# A nanobody against the Cro regulator of Rhizobacter

The binder covers a helical patch and the C-terminal tail of the DNA-binding transcriptional regulator Cro from Rhizobacter sp. OV335. The helices present leucines and a phenylalanine among charged side chains, while the tail offers exposed backbone for hydrogen bonding.

Target sequence: MRAMNYADILDHFGTQVAAAQALKINQSNLSDWKGRGSIPPLRQLELEALTAGKLKAGSECDKFRVPGHQAA

Starting nanobody (VHH): QVQLVESGGGSVQAGGSLRLSCAASGNVSILQLMGWFRQGPGKEREGVASILKSVDATYYTDSVKGRFTISQDNAKNTIYLQMNSLKPEDTAMYFCAGIGDGVIPSGGGTVYAYWGRGTQVTVSS

Predicted starting complex, target first:
């Protein structure tokens, strides 16, 4: 299963308003993601959890799931 | 600007339990992900657990799964780490950390921008 994109989010929630409401954010954030061509990593993790995995976060998000080494 | 303050550290015998707290203050609404890190003597700081606050999703490093539980109380802007079945290998300084969208991480190679001063956990055999 490939990582989610903006179209996948719209397909799941039906509308940009519904997606924004589920994330408790402004619609303008989703418009920014569409224009940028990417979904912020922490938002991908939120959407994966909210949809019980029907939307899948990309591999770039793995570092947030299990904290890695952090230089002092 | 966010400040993170850990508490609840101490000394305990192997098999014991401790509960760490991390209180966040300041502009706390920017925090999306919070977590616990630890650093043992002569070792690099390593991640232990994290929580994605909006959806209460939790993640753990393998060595603590089944023994440690991260949780939150949003009314108090506090996250917790319940540490059960403690082992001498868990001895470390434990740090709370946080990050959110649009926040620039502190230091190269790190995901997290905000860090507490740490609280010591010592597990004796």
């Amino acid at each position: 299963m490939r990582a989610m994109n903006y179209a996948d989010i719209l397909d799941h929630f039906g509308t940009q308003v519904a997606a924004a409401q589920a994330l408790k954010i402004n619609q303008s954030n989703l418009s920014d993601w569409k224009g940028r061509g990417s979904i912020p990593p922490l938002r991908q993790l939120e959407l994966e959890a909210l949809t019980a995995g029907k939307l899948k976060a990309g591999s770039e998000c793995d570092k947030f799931r299990v904290p890695g080494h952090q230089a002092a | 600007q966010v400040q993170l303050v850990e508490s609840g550290g101490g000394s305990v015998q192997a098999g014991g339990s401790l509960r760490l707290s991390c209180a966040a203050s300041g502009n706390v609404s920017i925090l999306q992900l919070m977590g616990w890190f630890r650093q043992g003597p002569g070792k690099e700081r390593e991640g232990v657990a994290s929580i994605l606050k909006s959806v209460d999703a939790t993640y753990y490093t393998d060595s603590v799964k089944g023994r440690f539980t991260i949780s939150q109380d949003n009314a108090k802007n506090t996250i917790y780490l319940q540490m059960n079945s403690l082992k001498p290998e868990d001895t470390a300084m434990y740090f709370c950390a946080g990050i959110g969208d649009g926040v620039i991480p502190s230091g190269g190679g790190t995901v997290y921008a905000y860090w507490g001063r740490g609280t010591q956990v010592t597990v004796s055999s």

All structures are modeled, and every effect on binding is a computed estimate that no experiment has tested. Numbering runs sequentially along each chain, without an antibody scheme.

At the start, the binder's CDR1 lies against target L42 and F64. CDR2 covers target L45, E46, A49 and L50 and reaches F64 and R65, while CDR3 meets target R43, K63, F64 and Q70. Framework residues line the tail. Each mutant is made from the working design, the best binder so far, and compared with it.

## CDR3 and the base of CDR2

The Y112F mutant is predicted to perform on par with the working design. Binder Y112, in CDR3, only grazes target P67 and Q70, and phenylalanine still grazes P67. The hydroxyl appears to contribute little, and the mutation is not kept.

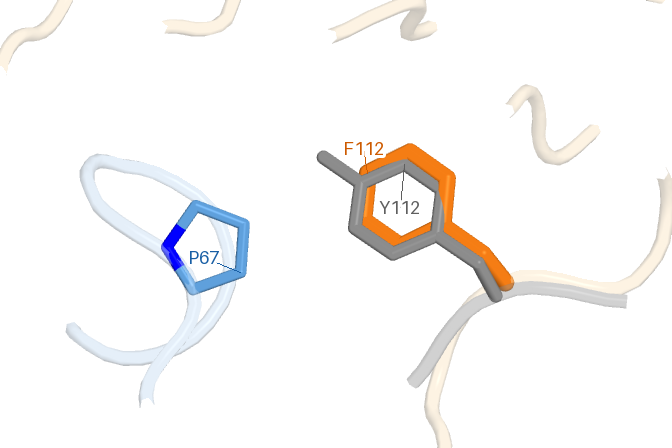
Y112F beside target P67, with the old side chain in gray, the new one in orange and the target in blue. Throughout, dashed lines are the polar contacts of just the one model drawn; the text follows the consensus of the predictions, so the two can differ.

For S50D, L52P and V111P together, the computed verdict is much weaker binding. In CDR2, S50 hydrogen-bonds to the backbone of target F64 and R65, and L52 rests on target L45 and E46. In CDR3, V111 lies against target K63 and F64 and bonds through its backbone to target Q70. The mutant cannot be placed reliably. Prolines restrict the backbone and aspartate is costly to bury, so any of the three could be responsible.

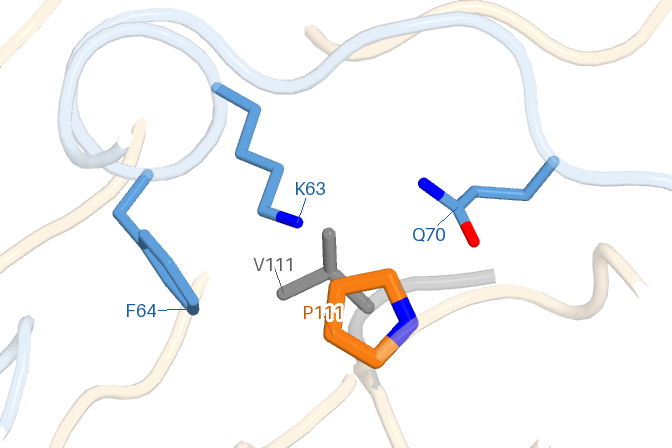
V111P laid onto the earlier design's pose, with target K63, F64 and Q70.

In the model, I99V seems inconsequential for binding. Both isoleucine and valine at this CDR3 position merely brush target L42, so there is presumably little to lose by trimming a carbon. I99 stays.

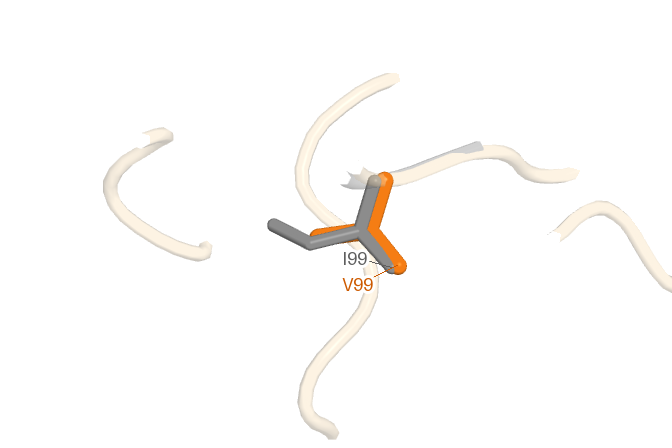
I99V, with no target residue near enough to be drawn.

With S50W and D101Y applied, predicted binding is sharply reduced. Binder S50 bonds to the backbone of target F64 and R65, and D101 in CDR3 forms a salt bridge with target R43. No dependable complex emerges for the mutant. Crowding by tryptophan and loss of the negative charge are both plausible causes.

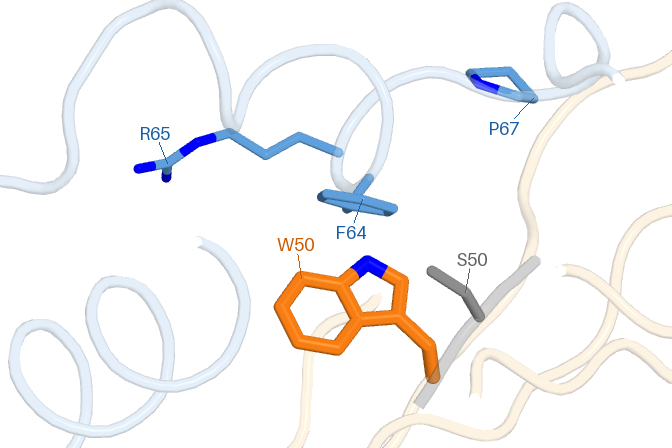
S50W with target F64, R65 and P67.

With Y59G, the binder is predicted to rank above the working design. The CDR2 tyrosine leans on target R65, whereas glycine only skims R65 and P67, and binder S50 loses its hydrogen bond to the R65 backbone. Lost contacts do not explain a gain, though removing the ring may let the tail settle more comfortably. Y59G is carried forward.

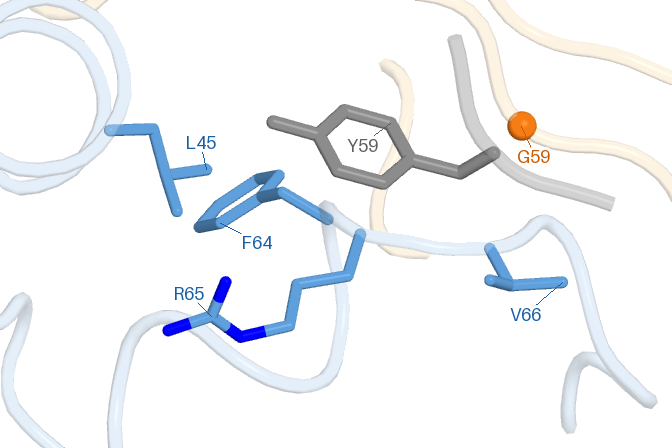
Y59G with target L45, F64, R65 and V66.

## The patch at target L42 and F64

The mutant combining L33H, S54G and D101E performs far worse in the prediction. In the working design, L33 of CDR1 sits against target L42 and F64, and S54 of CDR2 hydrogen-bonds to target E46. Binder D101 now contacts target P40 and L42 and bonds to the backbone of L42 and R43. Three contact sites change at once and the mutant's placement is uncertain, so the loss cannot be assigned.

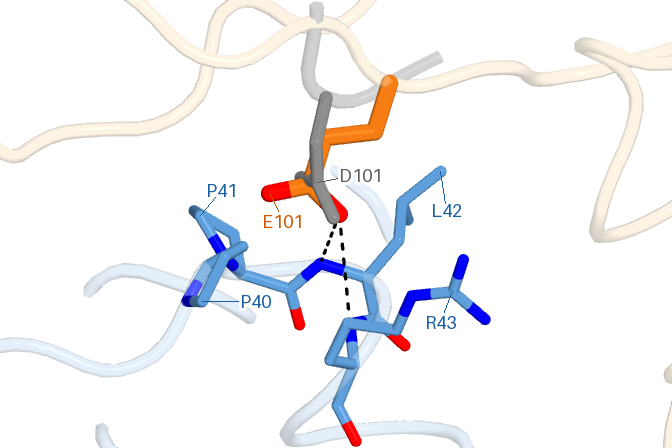
D101E with target P40, P41, L42 and R43.

The predicted verdict on L33F alone is a large loss of binding. Phenylalanine touches the same target residues as leucine, L42 and F64. Hydrophobicity is apparently not enough here, and the broad, rigid ring may fit the space poorly. L33 stays.

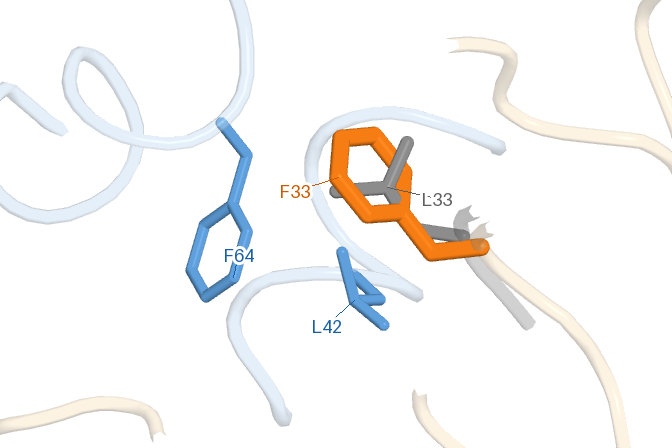
L33F with target L42 and F64.

## CDR2 along the target helix

A57V appears favorable to binding in the model. Alanine has no consistent target contact, while valine just reaches target A49. A little more nonpolar surface beside the helix could help, as could valine's preference for an extended backbone, but the contact alone is thin evidence. A57V joins Y59G in the working design.

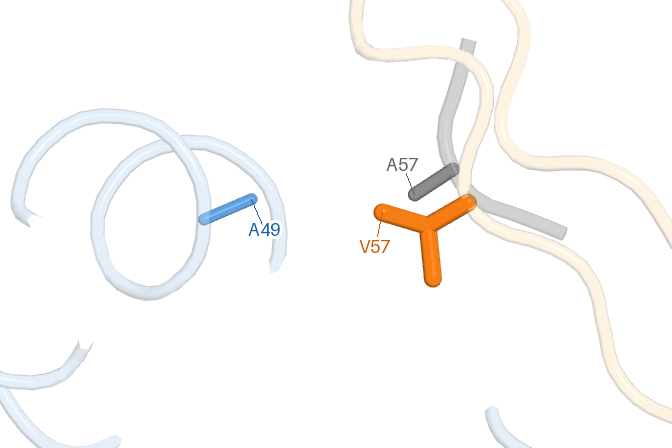
A57V with target A49.

With V55T, binding is expected to weaken. Binder V55 nestles against target E46, A49 and L50, and threonine keeps the first two but loses L50. The side chains are nearly the same shape, which suggests that a hydroxyl is a poor substitute for a methyl on this largely nonpolar spot.

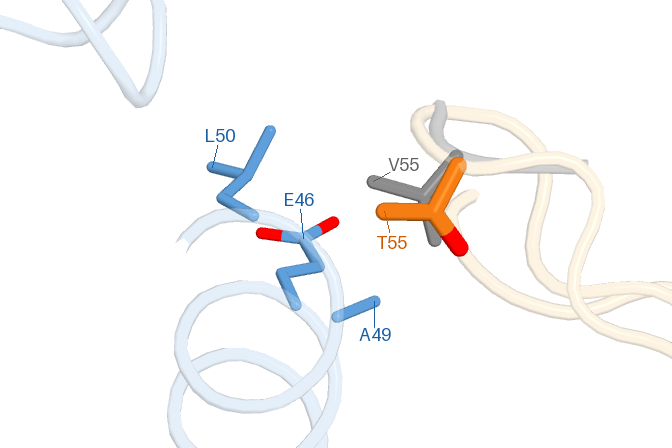
V55T with target E46, A49 and L50.

L52M puts the binder below the working design in predicted binding. Methionine keeps leucine's contacts with target L45 and E46 and adds target L42. The extra reach does not pay, perhaps because a flexible chain costs more to hold still than a branched one. L52 stays.

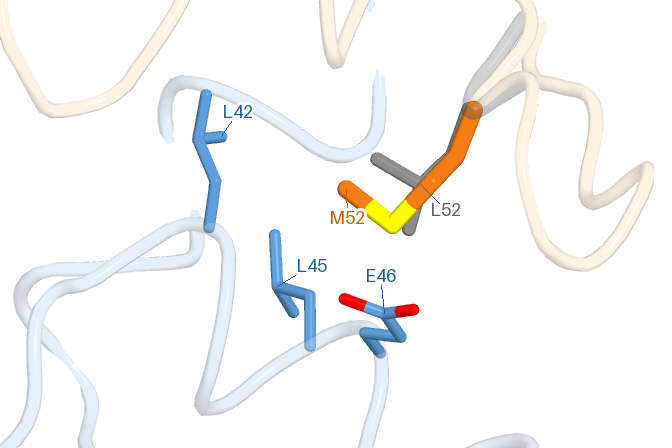
L52M with target L42, L45 and E46.

## CDR3 beside the tail

Against the target, the Y112H mutant is computed to perform worse. Neither side chain holds a consistent target contact in this background, yet the binder shifts on the target. Direct contacts do not explain the loss; a tyrosine or phenylalanine ring may support CDR3 better than the smaller, more polar histidine.

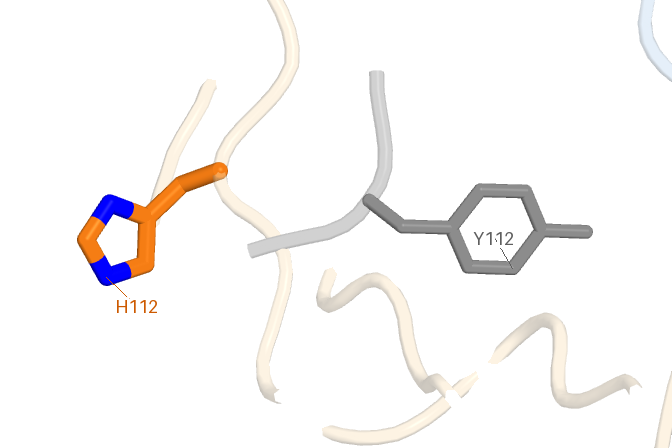
Y112H, with the old binder laid onto the new pose and no target residue close enough to draw.

For T110D, the modeled verdict is steady binding. Binder T110 lightly touches target Q70, whereas aspartate lies against target F64. A carboxylate is an indifferent partner for a nonpolar ring, which may be why the new contact brings no clear benefit. The mutation is not kept.

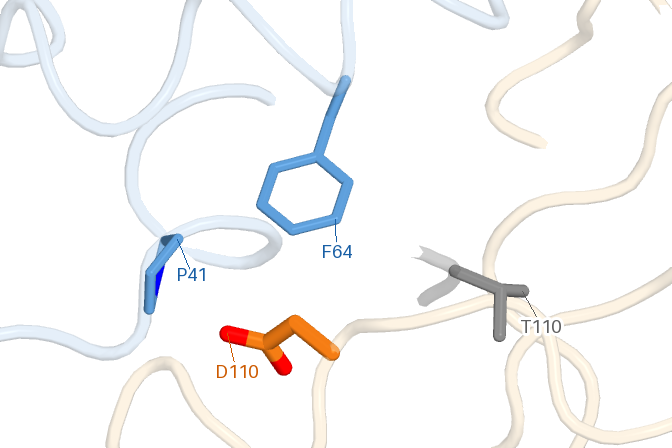
T110D with target P41 and F64, the old binder laid onto the new pose.

## Where CDR1 and CDR3 meet the helices

Together, L33Q, V57F and D101Q seem strongly unfavorable to predicted binding. Binder Q33 keeps target L42 but trades packing against F64 for a hydrogen bond to its backbone. Binder F57 grazes target R65 instead of A49. Binder D101, modeled here in a salt bridge with target R43, gives way to a neutral glutamine that hardly reaches it. Lost nonpolar packing and lost charge pairing may both contribute.

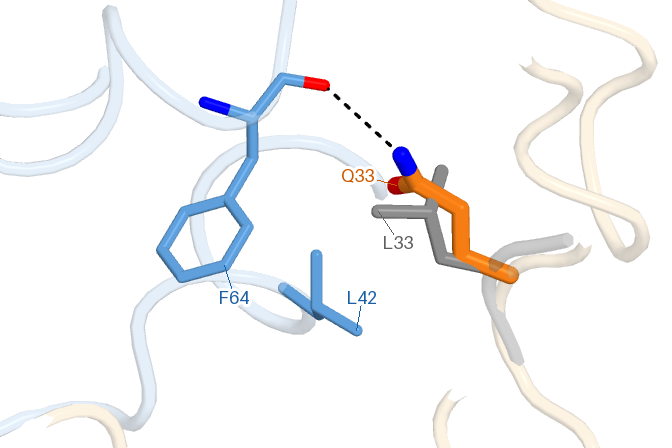
L33Q with target L42 and F64.

With L33H, G100A and V111L applied, computed binding falls steeply. Histidine likewise keeps target L42 and exchanges F64 packing for a bond to its backbone. In CDR3, position 100 still only brushes target L42, position 111 still covers target K63 and F64, and P105 gains contact with target P41. The other results at position 33 make L33H a suspect, but it is not isolated.

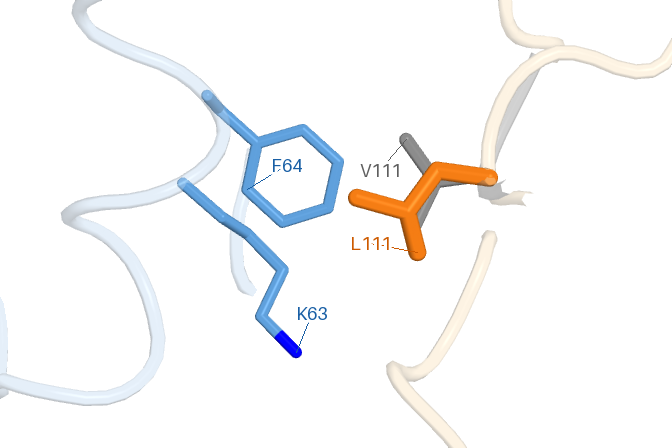
V111L with target K63 and F64.

With L33Y, the binder is expected to rank far below the working design. Tyrosine retains contact with target L42 and F64 and adds a hydrogen bond to the F64 backbone. As with phenylalanine, the ring is probably the wrong shape, and the added bond does not compensate.

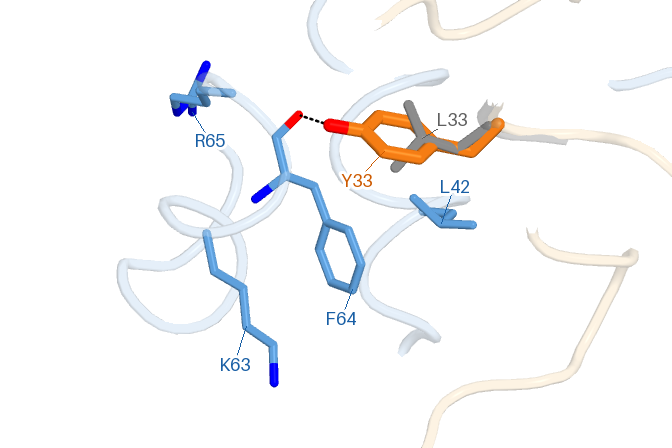
L33Y with target L42, K63, F64 and R65.

## Around target E46 and Q70

The mutant carrying S54A and T110G is predicted to outperform the working design. Binder A54 rests against target E46 where serine made a hydrogen bond, and G110 skims target Q70 as threonine did. Elsewhere, binder D101 gives up its salt bridge with target R43, contacts L42 and bonds to the backbone of both. A carboxylate suits the free amides at the start of a helix, so this arrangement may help, although it has appeared before without these mutations. Neither can be credited alone, and both are carried forward.

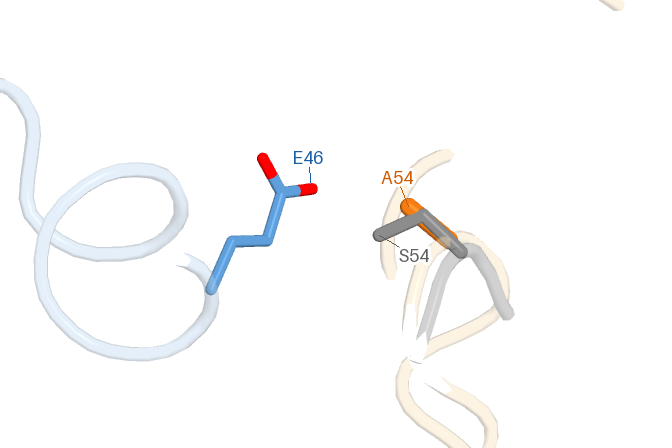
S54A with target E46.

For I99T, V103I and Y112F, all in CDR3, the computed verdict is improved binding. Their own contacts are unchanged: T99 grazes target L42, I103 has no regular target partner, and F112 keeps the backbone hydrogen bond to target Q70 that Y112 now makes. Binder framework residue R45 gains a hydrogen bond to the Q70 backbone, hinting at an indirect effect. Y112F alone was neutral in the starting design, and the source of the gain is unresolved. All three enter the working design.

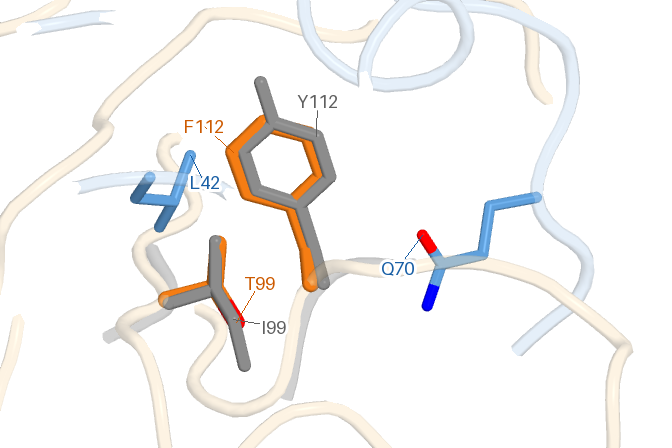
Y112F and I99T with target L42 and Q70.

## CDR1 and the neighboring CDR2 strands

In the model, L33I seems highly unfavorable to binding. Isoleucine still meets target L42 and F64, but the tail loosens: binder R45 and V111 each lose a hydrogen bond to target Q70, and the binder's own E46 loses contact with target H69. Merely moving the side chain's branch point appears to disturb how the wider interface seats.

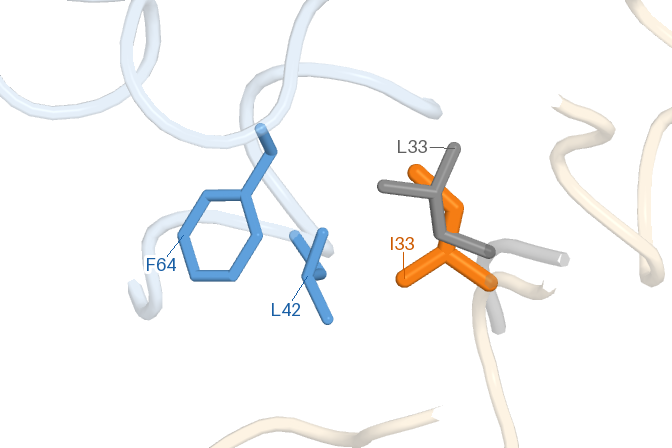
L33I with target L42 and F64.

With L33V, S50Y and G59D applied, binding is predicted to drop greatly. Beforehand, binder L33 rests on target L42 and F64, binder S50 lies against target P67, and binder G59 skims target R65 and P67. The mutant has no trustworthy placement. Valine may be too short, and the other two may crowd the tail. None is kept.

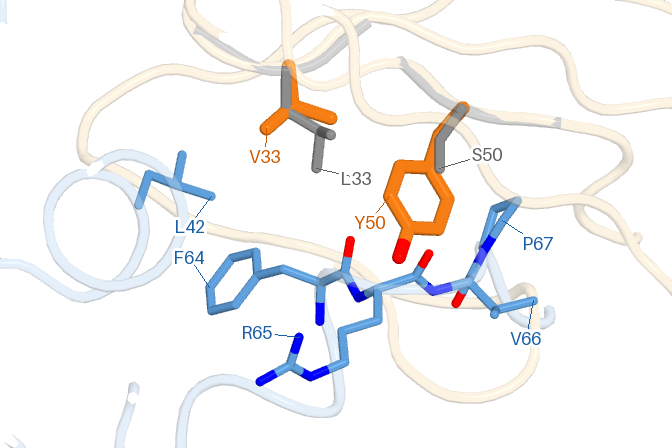
S50Y and L33V laid onto the earlier design's pose, with target L42, F64, R65, V66 and P67.

## The whole interface

The best design carries S54A, A57V, Y59G, I99T, V103I, T110G and Y112F. It is predicted to bind far better than the starting nanobody, and its interface is modeled with confidence.

Final sequence: QVQLVESGGGSVQAGGSLRLSCAASGNVSILQLMGWFRQGPGKEREGVASILKAVDVTGYTDSVKGRFTISQDNAKNTIYLQMNSLKPEDTAMYFCAGTGDGIIPSGGGGVFAYWGRGTQVTVSS

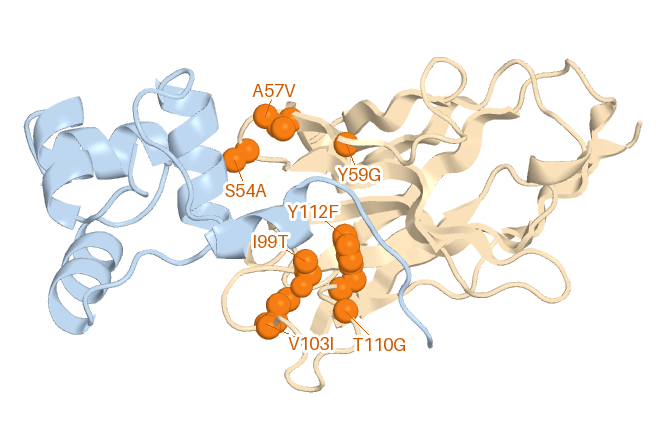
The whole final complex, with the target in pale blue, the binder in pale orange and the side chains that differ from the start as orange spheres.

Most clearly, the predictions favor leucine at binder position 33, against target L42 and F64. Phenylalanine, tyrosine and even isoleucine each cost a great deal, and every combination that replaces it also fares badly. Along the target helix from L45 to L50, they favor compact nonpolar side chains in CDR2: leucine over methionine at 52, valine over threonine at 55 and valine over alanine at 57. Alanine at 54 is supported only alongside G110.

In CDR3, the favored design keeps D101 at the backbone of target L42 and R43, with V111 on target K63 and F64 and I104 also on F64. The tail is held by binder F37, E46, S50 and W115, and by hydrogen bonds from binder R45, G47, V111 and F112. Glycine is preferred to tyrosine at binder position 59, and tyrosine or phenylalanine suits 112 where histidine does not.

The predictions also caution against bulk or charge at binder position 50, proline at 52 or 111, and replacing D101, though that evidence comes only from combined mutations. Overall, they favor side chains of fitting shape over those that simply add a contact.